# Substitutions in a nanobody against a Cytophagales esterase

The target is an esterase from Cytophagales: MRAPLVFGPAGFGFYQVDFSSGKPVFNHAQQLVGQRLLLRFMQEASAQYGIPVGQVYLLGFSQGAIMAYDVALTYPAQVRGVLAFSGRMLAESRQHHAPTAEIQRVQFFLSHGRYDDKLPAFYADEAVDFLKTVGIAPRYEAFEGGHEVSVQGLTAARQWLAQQP

The starting nanobody, numbered sequentially along its chain: QVQLQESGGGLVQAGGSLRLSCAASGTSFSSYASGWYRQAPGKERELVAGIINGVLKMYADSVKGRFTISRDNAKNTVYLQMNSLKPEDTAVYYCAVGDGLTELLLGLFDYWGQGTQVTVSS

Predicted complex (target, then binder):
């Protein structure tokens, strides 16, 4: 049997890994469009592979991680876990999440560079703090680096995935 | 659909350099993620270096500062420049090509090369 299905937002998750200048900007309408597309992709992929709804892990980097948090907090019955690389859990997502008891089924892995100048590391701290307030103990792997994915972060994520029921 | 041809392996003395190449061919194919893996006898295959979308690069701690991954889009080729080679770098090196970070995370690429031997003598 293959490992659990892991999908990035918008199919491949990291198309926008270009580090051009500028801060990420989100608006409500743009966020809603991304959620619906990701949910539809997850449903199609689950049907294609015969995986029950809610057994899919979302993986994202940067903007993809932001979307993964939002989908998991809004539609937790659809998501088994989130692997967030250098992301941010938006205040809107934390304010408008599904009931606490429902999101407790979702597992969270976070990796973040301590010197990230695109999405500062305190965004990971905010996500960890919020998850703890709703009764979720995330796995958090900080590393000595910037806005990037580290091989040790990938290794820890794979080990963490293998430990999930 | 996609065929991967590795080259550039061989025998080299410790402290030396090699450049591995992984040329992708077949119908037009644009790789969003590529990785170099290595497997020494009796050990599990490990990710050595990865590149996503030509710009996001990552390295195992054991090779950081010595190895450089790069991509030549015109030649549809991924390279691994290996400097300051050590005997512990001896392994079969495999390239793999896929669509994104998920393949690098899982090590479950659809397209793998056949491998090229690198032997570093002391």

Every structure and outcome here is a prediction, and none rests on a binding measurement.

## Tyrosine in place of Leu106

The binder's Leu106, in CDR3, only grazes target Val6, Arg158 and Leu161. What does tyrosine do here?

The mutant ranks about level with the start and is set aside. Tyr106 lies against target Phe26 and Arg158, but the pose shifts and other contacts go, including binder Leu104's backbone hydrogen bond to Arg158. Gains and losses may cancel.

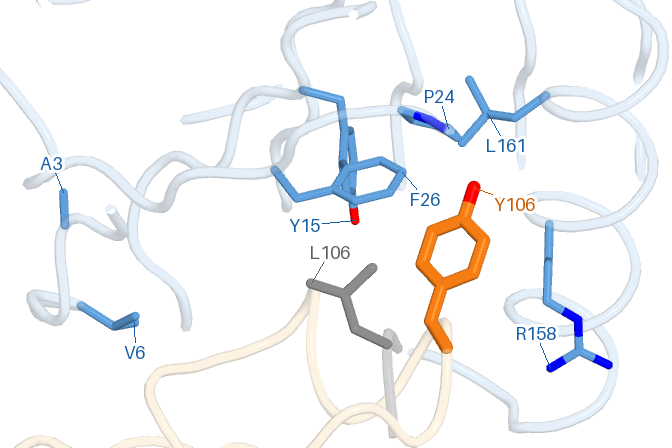
Tyrosine (orange) in place of Leu106 (gray), with target Val6, Phe26, Arg158 and Leu161 in blue. Only one of the repeated predictions is pictured each time, with dashes for its possible hydrogen bonds; some don't hold up in repeat predictions, and the text doesn't count them.

## Phenylalanine in place of Asp99

The binder's Asp99, in CDR3, has no steady partner on the target. Does phenylalanine change the ranking?

Hardly, so aspartate stays. In a shifted pose the ring just brushes target Phe26, probably burying too little surface to matter.

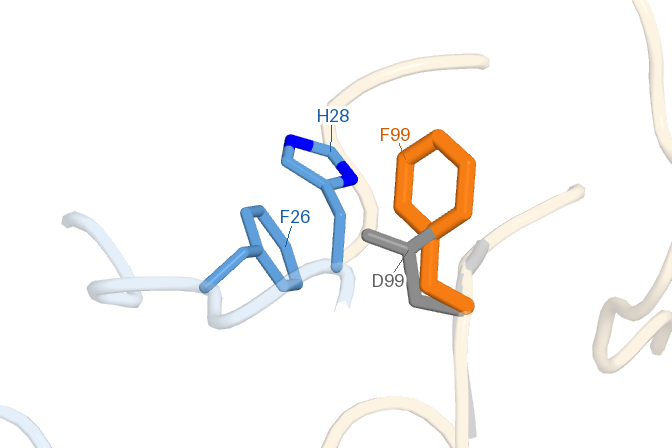
Phenylalanine in place of Asp99 near target Phe26 and His28, with the old binder overlaid on the new pose.

## Glutamate in place of Leu105, isoleucine in place of Leu106

In CDR3, Leu105 rests against target Leu59, Leu154, Ala157 and Arg158, with a backbone hydrogen bond to Arg158, while Leu106 makes only glancing contact. How do glutamate and isoleucine fare?

The mutant ranks far worse than the start, with no reliable pose. A charge among nonpolar side chains is a likely cost, though the two substitutions are not separated.

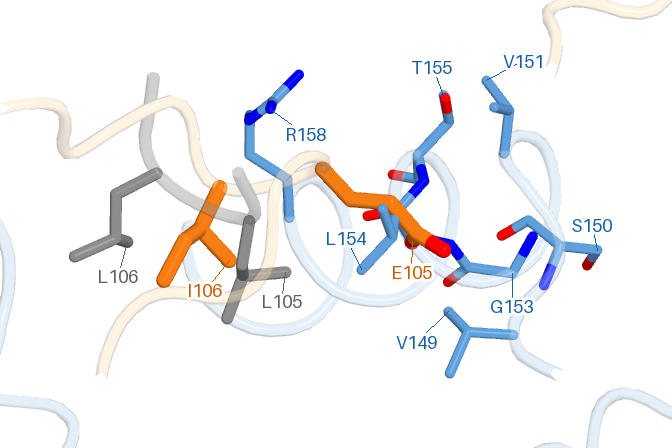
Glutamate and isoleucine in place of Leu105 and Leu106, overlaid on the earlier pose near target Val151, Leu154 and Arg158.

## Methionine in place of Leu101

Leu101 in CDR3 contacts target Leu59 and Val149. What comes of the longer, more flexible methionine?

The ranking is essentially unchanged, and leucine is retained. Met101 keeps both partners and adds target Phe85, but the pose moves and the binder loses contacts through Leu56, Leu104 and Leu105, perhaps offsetting the gain.

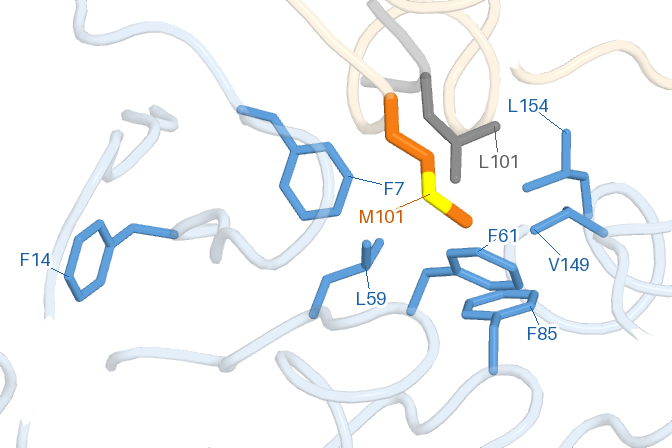
Methionine in place of Leu101, with target Leu59, Phe85 and Val149.

## Glutamate in place of Leu106, methionine in place of Leu108

In CDR3, Leu106 skims target Val6, Arg158 and Leu161, and Leu108 has no lasting contact. What happens with glutamate and methionine?

This mutant underperforms the start in silico and cannot be placed with confidence. Glutamate may suit the partly nonpolar surroundings poorly, but either substitution could be responsible.

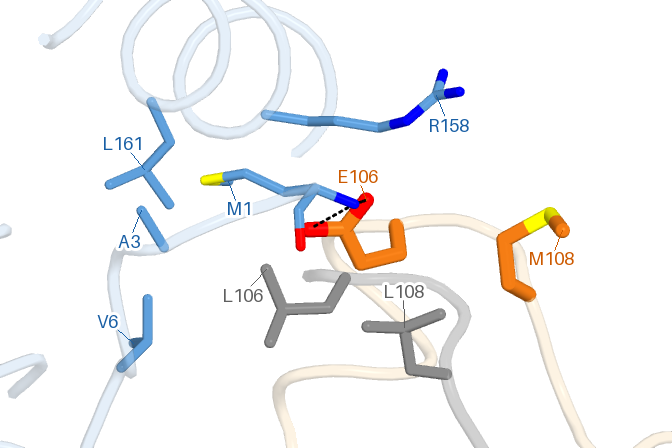
Glutamate and methionine in place of Leu106 and Leu108, with target Val6, Arg158 and Leu161.

## Asparagine in place of Leu105

The binder's Leu105 sits among target Leu59, Leu154, Ala157 and Arg158. Can asparagine, similar in size but polar, serve there?

It ranks far worse than the start and yields no dependable pose. As the sole substitution, it suggests that this patch needs a hydrophobic partner, since an amide would shed water for little return.

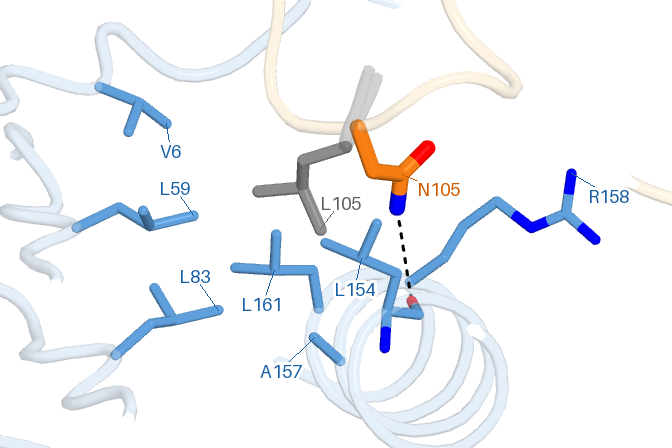
Asparagine in place of Leu105, with target Leu59, Leu154, Ala157 and Arg158.

## Threonine in place of Leu104, phenylalanine in place of Leu106

In CDR3, Leu104 makes a backbone hydrogen bond to target Arg158, which Leu106 touches lightly. How do threonine and phenylalanine compare?

They underperform the start by a wide margin in silico, and the pose is uncertain. Threonine's branching near the backbone might disturb the loop, but there are no contacts to confirm this.

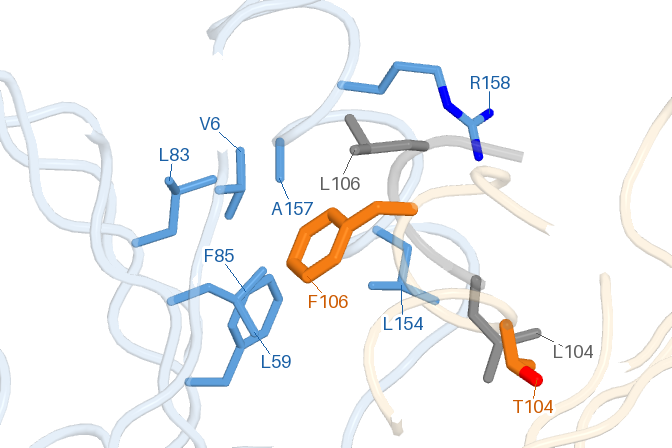
Threonine and phenylalanine in place of Leu104 and Leu106, overlaid on the earlier pose near target Leu59, Leu154 and Arg158.

## Phenylalanine in place of Ala33, alanine in place of Thr102

Ala33 in CDR1 has no steady target contact, while Thr102 in CDR3 meets target Val6. What follows from enlarging one and trimming the other?

The mutant ranks better and becomes the best design so far. Phe33 also lacks a steady partner, and Ala102 meets target Tyr15. In the shifted pose, binder Met58 and Leu104 reach target Leu154, while Leu104's hydrogen bond and binder Leu56's contact with target Glu148 disappear. The added nonpolar packing may help, but neither substitution can be credited alone.

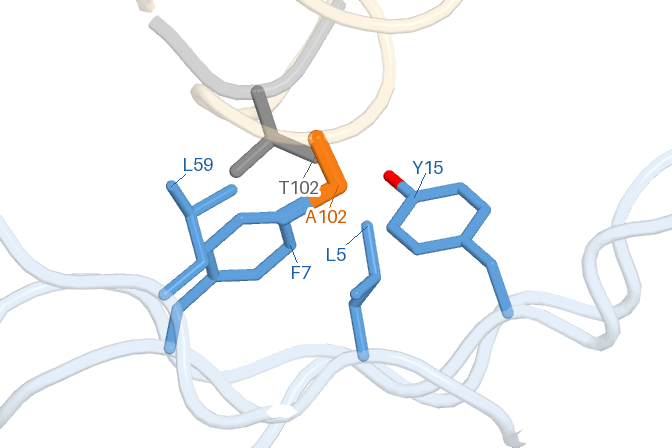
Alanine in place of Thr102 near target Leu5, Phe7, Tyr15 and Leu59, with the old binder overlaid on the new pose.

## Serine in place of Gly100, glutamine in place of Gly107

Neither CDR3 glycine touches the target consistently. What do side chains do at these positions?

The mutant outperforms the best design so far in silico, and both substitutions carry forward. Ser100 meets target Phe7, and Gln107 lies against target Arg158. The pair probably adds contact surface and may also stiffen the loop.

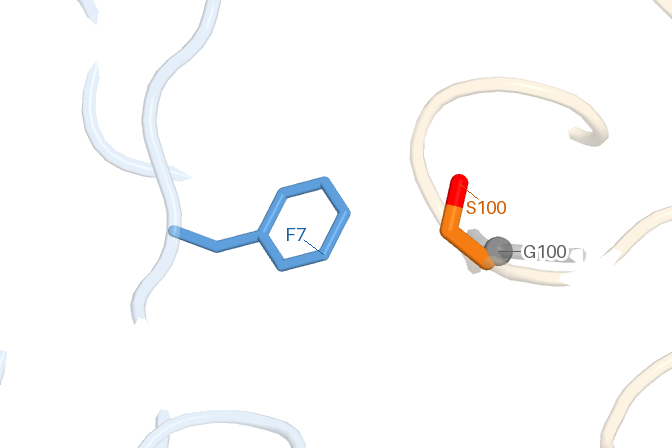
Serine in place of Gly100, with target Phe7.

## Leucine in place of Ile52, isoleucine in place of Leu101

Ile52 in CDR2 contacts target Val149, and Leu101 in CDR3 contacts target Leu59 and Val149. Does exchanging these isomers matter?

It does: the mutant ranks far worse than the best design so far. Leu52 keeps its partner, Ile101 trades target Val149 for Phe85, and binder Met58 loses target Leu154. With hydrophobicity nearly constant, shape at one or both positions is the likely cause.

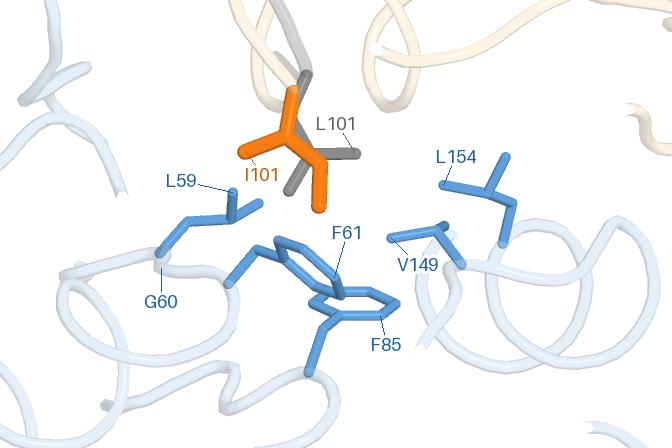
Isoleucine in place of Leu101, with target Leu59, Phe85 and Val149.

## Isoleucine in place of Leu105

The binder's Leu105 nestles against target Leu59, Leu154, Ala157 and Arg158, with a backbone hydrogen bond to the last. Is isoleucine equivalent?

The mutant ranks worse, so leucine stays. Ile105 keeps those neighbors and adds target Phe85, but the pose shifts and the hydrogen bond is lost. Branching nearer the backbone may compromise the fit even with a nonpolar side chain.

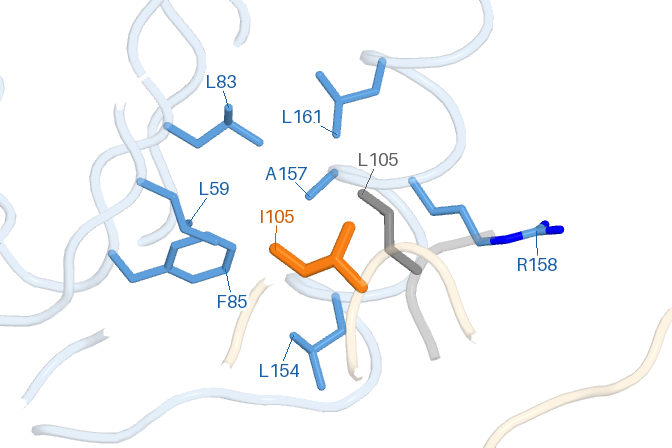
Isoleucine in place of Leu105, with target Leu59, Phe85, Leu154 and Arg158.

## Histidine in place of Tyr32, isoleucine in place of Leu105

Tyr32 in CDR1 grazes target Val149, and binder Leu105 occupies the patch around target Leu59 and Leu154. What if histidine accompanies the isoleucine?

Against the best design so far, the pair ranks far worse. The pose moves, His32 finds no steady partner, and Ile105 loses target Leu59 and the hydrogen bond. The drop exceeds that for isoleucine alone, suggesting that histidine adds a cost.

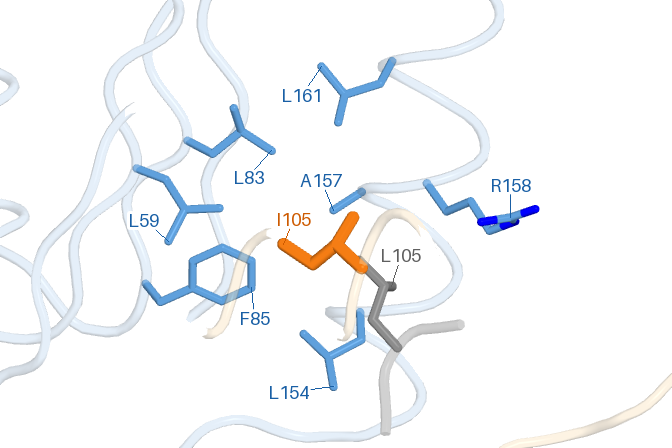
Isoleucine in place of Leu105 in the double mutant, with target Leu59, Phe85 and Arg158.

## Arginine in place of Leu56

Leu56 in CDR2 now only brushes target His147. How does a long, positively charged side chain fare?

Arginine ranks better, making this mutant the best design so far. The pose adjusts and Arg56 lies against target Glu148, where attraction between opposite charges plausibly contributes.

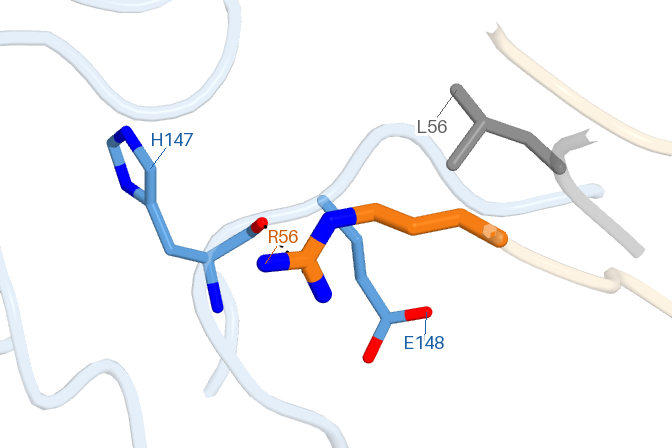
Arginine in place of Leu56, with target His147 and Glu148.

## Tyrosine in place of Leu108

Leu108 in CDR3 now rests on target Phe7. What does an aromatic ring do here?

The mutant underperforms in silico and is dropped. Tyr108 has no stable contact, and the shifted pose lacks binder Leu105's hydrogen bond to target Arg158. Tyrosine may be too bulky for this spot.

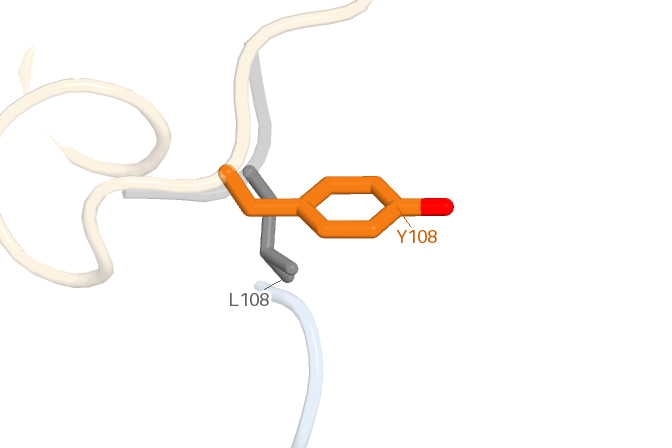
Tyrosine in place of Leu108, with the old binder overlaid on the new pose and no target residue near enough to draw.

## Glutamine in place of Glu103, isoleucine in place of Leu105

In CDR3, Glu103 skims target Leu5. Binder Leu105 now contacts target Leu59, Leu83, Leu154, Ala157 and Leu161 and keeps its hydrogen bond to Arg158. How do glutamine and isoleucine perform together?

They rank far worse than the best design so far. In an altered pose, Gln103 has no steady contact, while Ile105 exchanges target Leu83 and Leu161 for packing against Phe85 and Arg158 and loses the hydrogen bond. Isoleucine probably contributes, but glutamine's share is unknown.

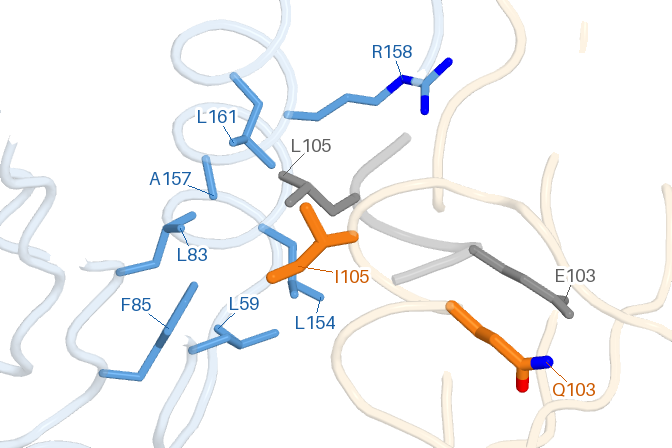
Glutamine and isoleucine in place of Glu103 and Leu105, with target Leu83, Phe85, Arg158 and Leu161.

## Serine in place of Asp99, isoleucine in place of Leu105

In CDR3, Asp99 now makes a backbone hydrogen bond to target Arg2, as Leu105 does to target Arg158 from its nonpolar patch. What results from serine and isoleucine?

The mutant falls far below the best design so far in silico. Both hydrogen bonds vanish, and Ile105 again misses target Leu83 and Leu161. Removing a negative charge near Arg2 may compound isoleucine's poorer fit.

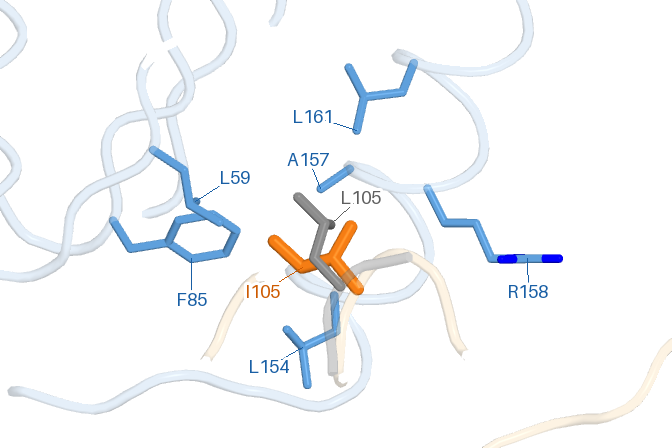
Isoleucine in place of Leu105 near target Leu59, Phe85 and Arg158, with the old binder overlaid on the new pose.

## What the predictions favor

The best design overall carries Phe33, Arg56, Ser100, Ala102 and Gln107. It ranks far better than the start, with a confidently predicted interface.

Its sequence: QVQLQESGGGLVQAGGSLRLSCAASGTSFSSYFSGWYRQAPGKERELVAGIINGVRKMYADSVKGRFTISRDNAKNTVYLQMNSLKPEDTAVYYCAVGDSLAELLLQLFDYWGQGTQVTVSS

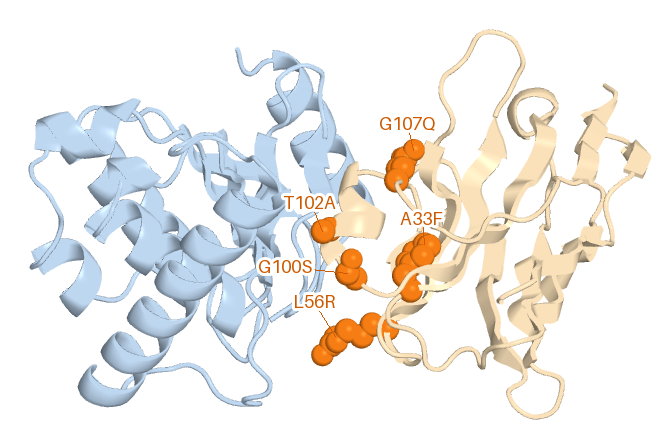
The final complex, with the target pale blue, the binder pale orange and the substituted side chains as orange spheres.

The predictions favor a largely hydrophobic CDR3. Binder Leu105 sits among target Leu59, Leu83, Leu154, Ala157 and Leu161, with a backbone hydrogen bond to Arg158. Binder Leu101 covers target Leu59, Phe85 and Val149, while binder Leu106 and Leu108 share target Phe7. Outside this loop, the binder's Leu47 and Met58 extend the nonpolar contact to target Val151.

Around that core, the favored design places Arg56 beside target Glu148, Gln107 against target Arg158, and small side chains at 100 and 102. Of these substitutions, only arginine is tested alone. Backbone hydrogen bonds link binder Asp99 to target Arg2, and binder Leu101 and Ala102 to target Gln16.

The predictions argue against polar side chains or isoleucine at binder position 105, tyrosine at 108, and the paired isomer swap at 52 and 101. Side-chain shape appears to matter alongside hydrophobicity, so weigh each new contact against the packing and hydrogen bonds it displaces.